# Side-chain swaps in a minibinder against Naegleria gruberi cofilin

The target was cofilin from Naegleria gruberi.

Target sequence: MLNCQFDDEIIQTYEEMRMGKGDHKELKFLVLKVEENSVLIDHDLTKLSTLEELTNQLPEKNTRFIIYHLDFEMPSQNTNSQVKEGSRTKMMFITWCPNETNVKEKFQVAAIVKTVKHKLTGLSTTIHCSNRNEIDEKSMIEKCLTFMK

Starting binder sequence: EEEEEDDDDYFERELRRLLQRMANRLFRLLLELEEEEEEEDEEQRIRRKKIRAIALYAMYIIQLFLDYLEARSR

In silico complex, binder last:
């Protein structure tokens, strides 16, 4: 059984973000880092305003977990009328692990990722990113649409 | 002016690169194994857990090897 310290602030912030209530109801992303078997909020990255800013500031050699509040409109298609149009909200779980991350850190992350996801109820979809161009709203939306079949 | 590299230094550098690439592939596999499938039966779940354990052990061995190479290079 892996022993991982999980800051209670994370759970409260995530729930406010997910439910659209409280001080963090407008939060677009929550960024987590792993330090010495503890999972902590990366406040410097979480305070950024746009996904583009976040992507540009992600570390070159360290991992992060990103919970992203993805909002999109269902695409209009020439199909039957049973498919409802409208807005969708998905809580995306993104693992940022660039290829230059040392193996010790990769091992630590791999050992805890299940525990992290288990503590964050209501996550929709996971993507794993090692390059900045992989963090892309269009790509995330397409993945969500594939799983909604 | 470039220094000549002996064969052992070149071999160790290429081995480190190979081990890093292997660790990257194992890490990606481990992340994918954490994704549950809706129609996964109990046999598939047990198999997935075994593969995960093997992959974690392999990463640990790679880390030990990389630590050994780092200590030798000094």
């Amino acid at each position: 059984m892996l022993n991982c310290q999980f800051d209670d602030e994370i759970i409260q912030t995530y729930e406010e973000m997910r439910m659209g209530k409280g001080d963090h109801k407008e939060l677009k992303f929550l960024v987590l880092k792993v330090e010495e078997n503890s999972v902590l909020i990366d406040h410097d990255l979480t305070k950024l305003s746009t996904l583009e800013e976040l992507t540009n500031q992600l570390p070159e050699k360290n991992t992060r977990f990103i919970i992203y509040h993805l909002d999109f409109e269902m695409p209009s298609q020439n199909t039957n009328s049973q498919v409802k149009e409208g807005s969708r909200t998905k809580m995306m779980f993104i693992t940022w692990c660039p290829n230059e991350t040392n193996v010790k850190e990769k091992f630590q992350v791999a050992a805890i990722v299940k525990t992290v996801k288990h503590k964050l109820t209501g996550l929709s979809t996971t993507i794993h990113c090692s390059n900045r161009n992989e963090i892309d709203e269009k790509s995330m939306i397409e993945k969500c649409l594939t799983f909604m079949k | 002016e470039e220094e000549e590299e002996d064969d052992d230094d070149y071999f160790e550098r290429e081995l480190r690169r190979l081990l890093q690439r292997m660790a990257n592939r194992l890490f990606r596999l481990l992340l994918e194994l954490e994704e549950e499938e809706e129609e996964e039966d109990e046999e598939q779940r047990i198999r997935r857990k075994k593969i995960r354990a093997i992959a974690l052990y392999a990463m640990y061995i790679i880390q030990l090897f990389l630590d050994y190479l780092e200590a030798r290079s000094r």

Every structure and binding outcome here is a prediction drawn from a modeled interface, not a measurement.

## The first helix and the target's His128

Trial 1 was A23V+L31F. Relative to the starting design, the first incumbent, predicted affinity was lowered. On the binder's first helix, Ala23 had rested against the target's Val103, while Leu31 had packed on the target's Thr95, Val113 and His128 and made a backbone hydrogen bond to His128. The variant could not be placed on the target with confidence, so it had no new contacts to read. Both swaps added bulk where the helix already touched the target, and either may have crowded the fit.

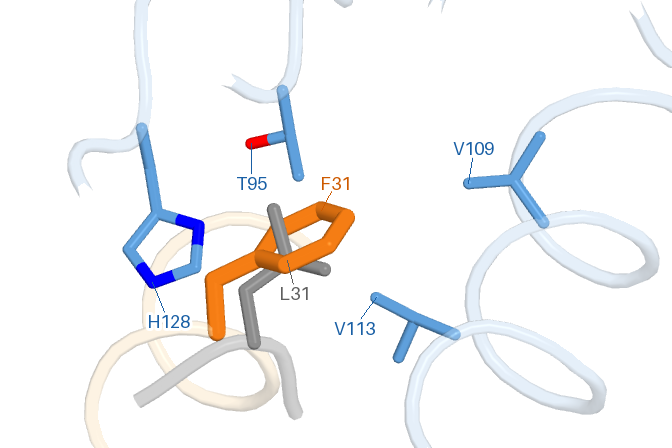
L31F beside the target's Thr95, Val109, Val113 and His128, with the old side chain in gray, the new one in orange and target residues in blue. Each close-up shows one of several predicted models, with close polar atoms joined by dashes; the text counts only contacts that most of the models share.

## The second helix and the target's Phe107

Trial 2 was Q63T. By the model's reckoning, this variant was a far stronger binder than the incumbent. Gln63, on the binder's second helix, had packed on the target's Val103 and Lys104 and hydrogen-bonded to the Lys104 backbone. Thr63 packed on the target's Phe107 instead. Threonine is short and carries a methyl group that can sit against an aromatic ring, which may have let the helix settle more closely.

Other contacts shifted too. The binder's Asp67 gained a salt bridge to the target's Lys104, its Arg52 reached the target's Lys114, and its Gln20 traded a hydrogen bond to the target's Thr101 backbone for packing on Val103. The binder's Glu35 lost its hydrogen bond to the target's His128. Q63T was carried forward in the new incumbent.

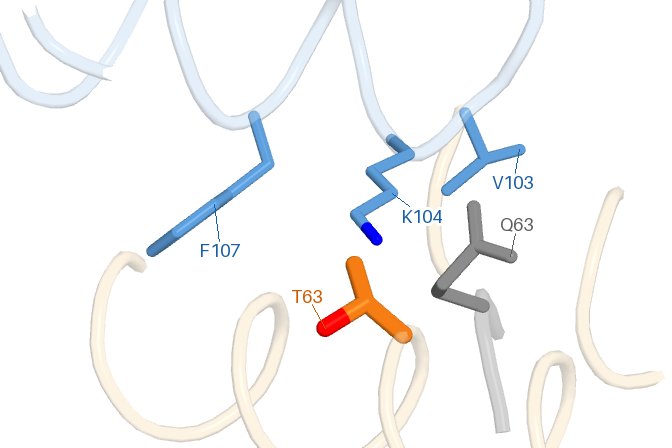
Q63T with the target's Val103, Lys104 and Phe107.

## The helix faces and the connecting loop

Trial 3 was N24S+E36Q+E39H. The predicted affinity of this variant, set against the incumbent, came out behind. Ser24, on the binder's first helix, kept the hydrogen bond that Asn24 had made to the target's Lys106. In the binder's loop, position 36 had no steady contact before or after, while His39 gained packing on the target's Phe147. The binder's Arg48 came close to the target's Lys114, pairing like charges. That repulsion, or serine's shorter reach, could have contributed, but the swaps could not be separated.

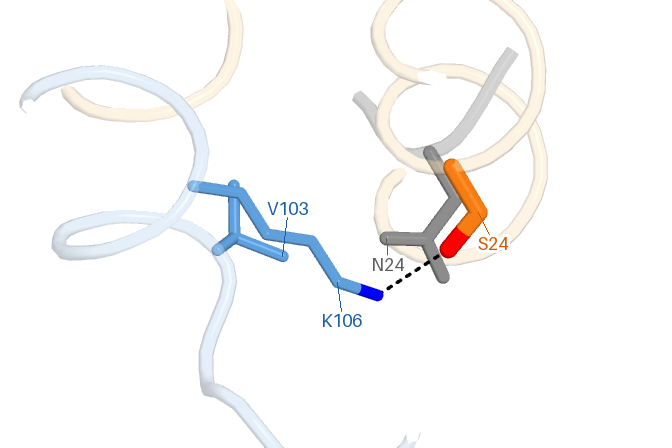
N24S with the target's Val103 and Lys106.

Trial 4 was F27Y+E34W+L56E. The model classed this variant as sharply affinity-lowering. The binder's Phe27 had lain against the target's Cys97, Lys106, Val109 and Ala110, its Glu34 against Val113 and Lys114, and its Leu56 against Phe107, Ala110 and Ala111. No reliable bound arrangement emerged for the variant. Burying a hydroxyl or a carboxylate on this largely nonpolar surface would cost favorable interactions with water, and tryptophan needs much more room than glutamate. Any of these could have disrupted the fit.

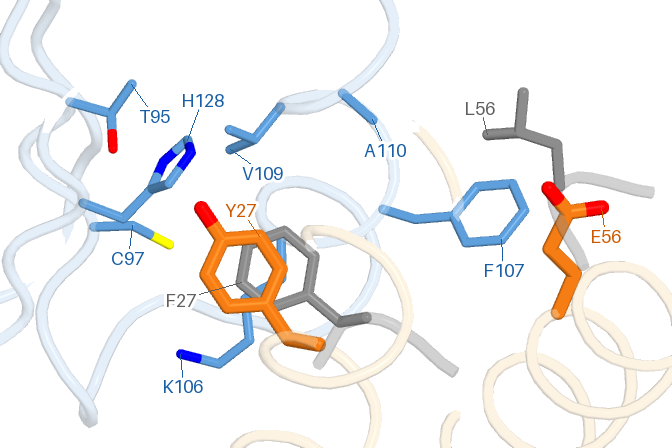
F27Y and L56E among target residues including Cys97, Lys106, Phe107, Val109 and Ala110.

Trial 5 was E39H+K49Q. Against the target, the variant was predicted to perform on par with the incumbent. Binder position 39 found no steady partner as either glutamate or histidine. On the binder's second helix, Lys49 had also lacked one, and Gln49 only grazed the target's Lys114. The binder's Glu35 picked up packing on the target's His128. Both swapped positions seemed too peripheral to matter much, and the incumbent stayed.

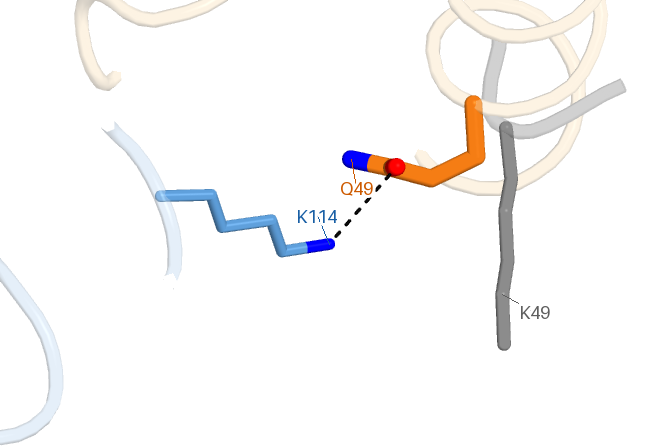
K49Q near the target's Lys114.

Trial 6 was R28K. Once it was introduced, the modeled interaction persisted essentially unaltered. The binder's Arg28 had touched the target's His128 in the starting design, but had no steady contact in the incumbent, and neither did Lys28. Exchanging one long, positive side chain for another apparently mattered little at a free position. The swap was not kept.

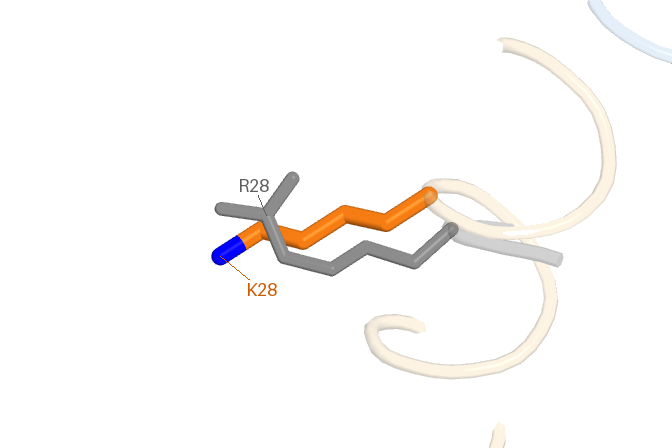
R28K, with no target residue near enough to be drawn.

Trial 7 was L31K+Y60R. Relative to the incumbent, predicted affinity was greatly lowered. The binder's Lys31 still packed on the target's His128, as Leu31 had. Its Arg60 kept Tyr60's contact with the target's Phe107 and also reached Met1. Elsewhere, the binder's Leu30 came off the target's Ala110 and its Arg52 off Lys114, though Thr63 gained Val103. Both swaps put flexible, positive side chains near a target face that is nonpolar in the middle and edged with lysines, a probable mismatch even with the old partners still in reach.

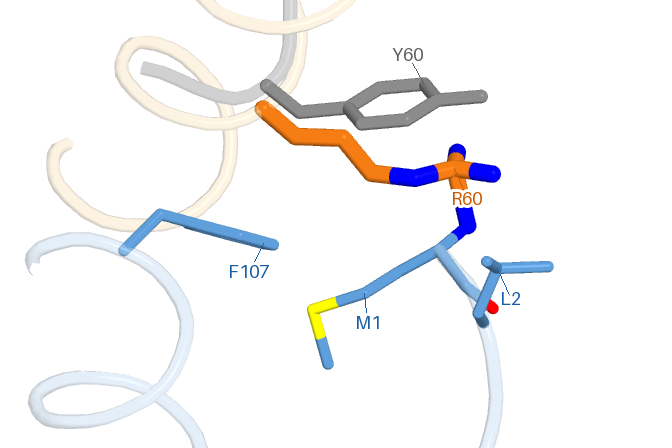
Y60R with the target's Met1, Leu2 and Phe107.

## Around the target's Val103

Trial 8 was F11A+L66T. By the model's reckoning, this variant was a weaker binder than the incumbent. Binder position 11 had no steady target contact in either form. Leu66, on the binder's second helix, had packed on the target's Val103, which the smaller, more polar Thr66 only brushed. The binder's Ile62 moved onto Val103, while its Gln20 left that residue to hydrogen-bond with the backbone of the target's Asn99 and Thr101. The binder also lost Asp67's salt bridge to Lys104 and Arg52's packing on Lys114. Thinner cover over Val103 was a plausible cause, though removing Phe11 might have affected the binder's own fold.

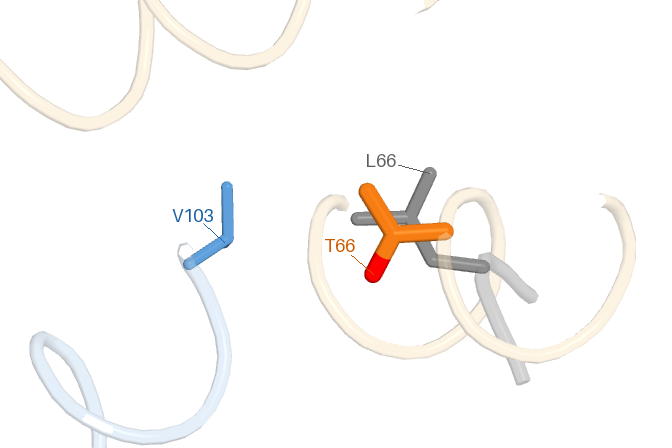
L66T beside the target's Val103.

## The loop and the adjoining helix

Trial 9 was E36Q. Its predicted affinity, set against the incumbent, came out even. Neither Glu36 nor Gln36 in the binder's loop held a steady target contact, and a new salt bridge from neighboring Glu37 to the target's Lys114 brought no clear benefit. The charge at position 36 appeared dispensable in this incumbent, which was retained. The result also suggested that E36Q alone had not caused the decline in trial 3.

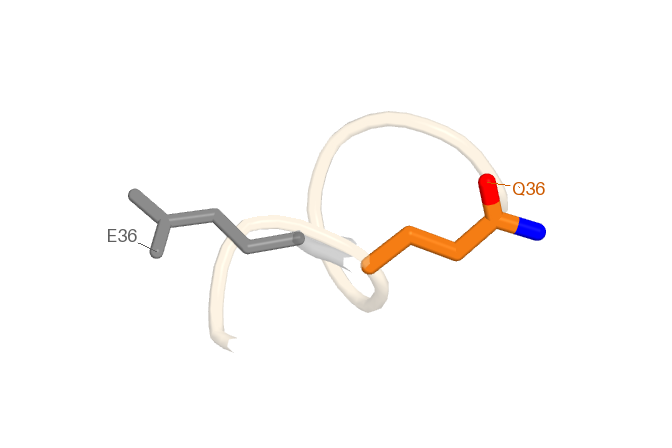
E36Q, with no target residue within drawing range.

Trial 10 was L31Y+E38R. This variant was classed as affinity-lowering in the prediction. The binder's Tyr31 stayed on the target's His128, and its Arg38 packed on the target's Phe147, where Glu38 had made no steady contact. However, the binder's Leu30 lost the target's Ala110, as in trial 7, and its Arg48 approached the like-charged Lys114. The larger ring may have displaced the first helix, or the charge reversal may have made the loop less suited to a lysine-rich surface.

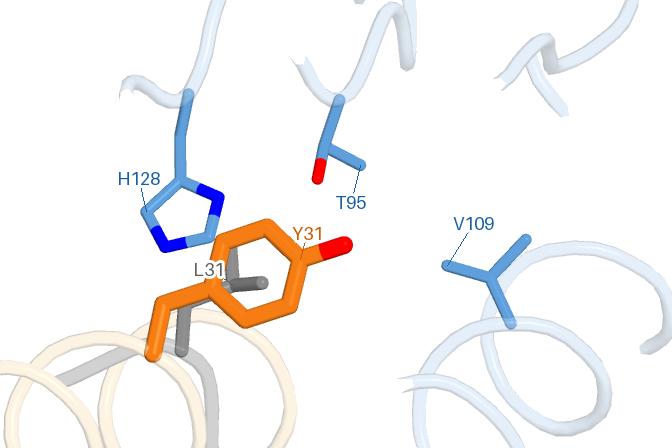
L31Y with the target's Thr95, Val109 and His128.

## Over the target's Phe107 and Ala110

Trial 11 was M59L. Against the target, its computed performance matched the incumbent's. Met59, on the binder's second helix, had packed on the target's Lys106 and Phe107, whereas the shorter Leu59 reached only Phe107. The binder's Thr63 gained contact with the target's Val103 as its Gln20 lost it. Nonpolar cover for Phe107 seemed to be enough here, but the swap offered no advantage and was dropped.

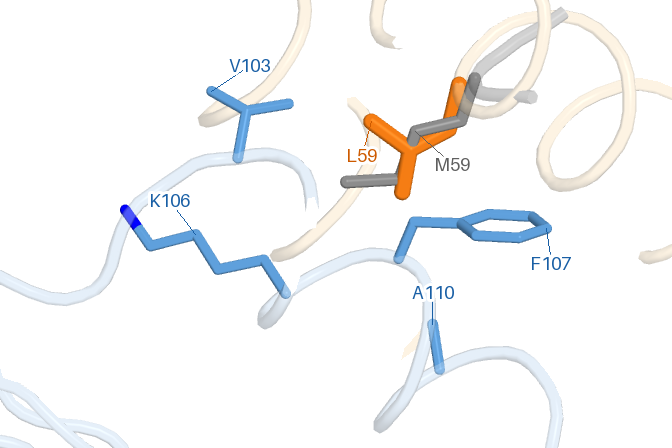
M59L with the target's Val103, Lys106, Phe107 and Ala110.

Trial 12 was L30I+E39H. Once these swaps were introduced, the predicted interaction strengthened. Ile30, on the binder's first helix, packed on the target's Ala110 just as Leu30 had, and position 39 remained without a steady partner. The binder's Asp67 added packing on the target's Lys104, but its Arg52 left Lys114 and its Lys49 drew near that like charge. These contacts did not explain the gain well. Isoleucine's branching may have suited the small alanine better, although L30I was never tried alone. Both swaps passed into the new incumbent.

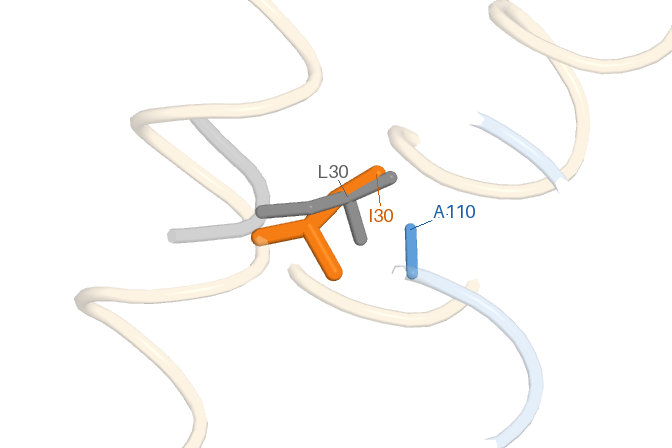
L30I against the target's Ala110.

## The interface edges and the target's lysines

Trial 13 was R28K+E37V+D67M. Relative to the incumbent, predicted affinity was raised. Binder positions 28 and 37 had no steady target contact before or after. On the binder's second helix, Met67 gave up Asp67's salt bridge to the target's Lys104 but kept the packing, plausibly against the lysine's hydrocarbon stem. The binder's Glu34 gained a salt bridge and a backbone hydrogen bond to the target's Lys117, and its Glu35 packed on His128. Val37 may have helped reposition the loop, but no swap could be credited individually. All three were carried forward.

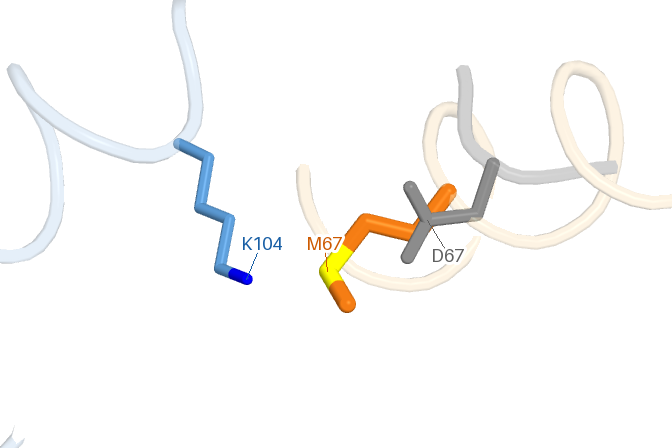
D67M beside the target's Lys104.

Trial 14 was L15M+E36Q+M59L. By the model's reckoning, this variant bound more weakly than the incumbent. In that incumbent, the binder's Glu36 had become well engaged, forming a salt bridge to the target's Lys117, packing on Thr125 and Phe147, and hydrogen-bonding to Thr126, including its backbone. Neutral Gln36 kept only Phe147. Binder position 15 had no steady contact either way. Leu59 again lost the target's Lys106, and the binder's Gln20 again left Val103.

E36Q and M59L had each been harmless in an earlier incumbent. The loss of Glu36's newer contacts was the likeliest explanation, suggesting that a swap's cost can change as its neighbors change.

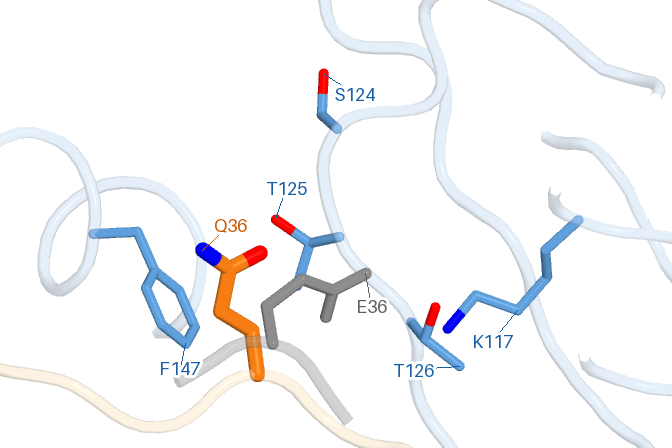
E36Q with the target's Lys117, Ser124, Thr125, Thr126 and Phe147.

## Between the target's Ala110 and His128

Trial 15 was Q20E+L31M+R52A. The variant's predicted affinity, set against the incumbent, came out level. The binder's Glu20 packed on the target's Val103 as Gln20 had. Met31 lost Leu31's backbone hydrogen bond to the target's His128 but spread across Thr95, Val109, Val113 and His128, while Ala52 gave up Arg52's hydrogen bond to the target's Ala110 backbone. The binder's Glu34 gained Val113, its Lys49 moved away from Lys114, and its Met67 left Lys104. Broader packing by the flexible methionine may have offset the losses. The incumbent stood.

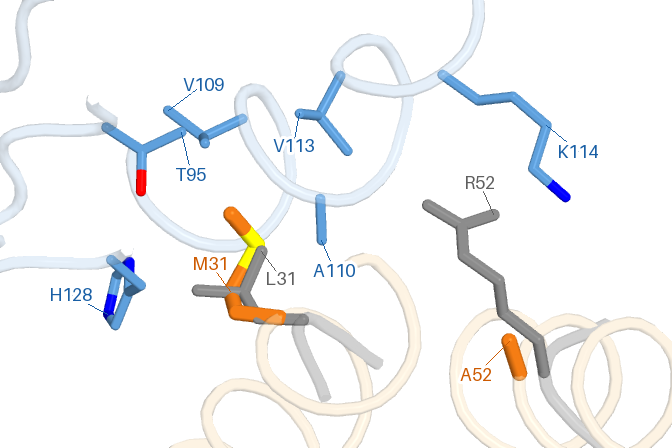
L31M and R52A with the target's Thr95, Val109, Ala110, Val113, Lys114 and His128.

Trial 16 was A23M+L31Y+Y60F. The model marked this variant as strongly affinity-lowering. The binder's Ala23 had sat on the target's Val103, its Leu31 on His128 and its Tyr60 on Phe107, but the variant yielded no trustworthy complex. As in trial 1, enlarging position 23 together with an aromatic at 31 may have overfilled the first helix's contact face. The effect of removing Tyr60's hydroxyl could not be separated out.

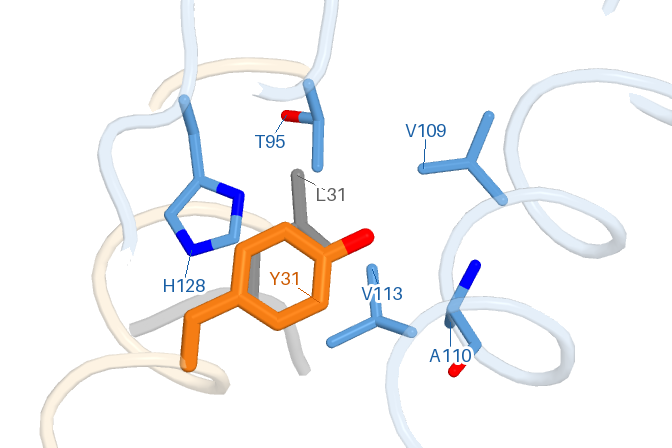
L31Y with the target's Thr95, Val109, Ala110, Val113 and His128.

## What the target wants from a binder

The best design was the incumbent from trial 13, carrying R28K+L30I+E37V+E39H+Q63T+D67M. It had a confidently modeled interface and was predicted to bind far better than the starting design.

Final binder sequence: EEEEEDDDDYFERELRRLLQRMANRLFKLILELEEEVEHEDEEQRIRRKKIRAIALYAMYIITLFLMYLEARSR

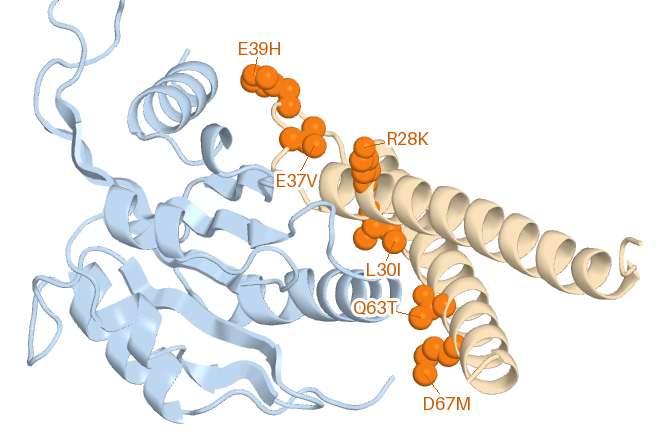
The final complex, with the target in pale blue, the binder in pale orange and side chains that differ from the start as orange spheres.

The predictions favored a closely fitted, mostly nonpolar face over the target's helix from Val103 to Ala111. On the binder's first helix, that meant small Ala23 against Val103, aromatic Phe27 against Cys97, Lys106, Val109 and Ala110, and branched Ile30 against Ala110. Position 31 suited leucine, or possibly methionine, beside the target's His128. On the second helix, Leu56, Tyr60 and methionine or leucine at 59 covered the target's Phe107, and Leu66 covered Val103. Compact Thr63, which touched Val103, Lys104 and Phe107 in the final design, was the only gain traced to a single swap.

Around that core, the predictions favored acidic residues at binder positions 34 and 36 facing the target's Lys117, with Asn24 hydrogen-bonded to Lys106. The target's Lys104 accepted packing from Met67 in place of a salt bridge.

They disfavored variants with a larger residue at binder position 23, an aromatic or lysine at 31, added polarity at 27, 56 or 66, or new positive charge at 38 or 60. Those swaps all came in combinations, so each is a caution rather than an established cause.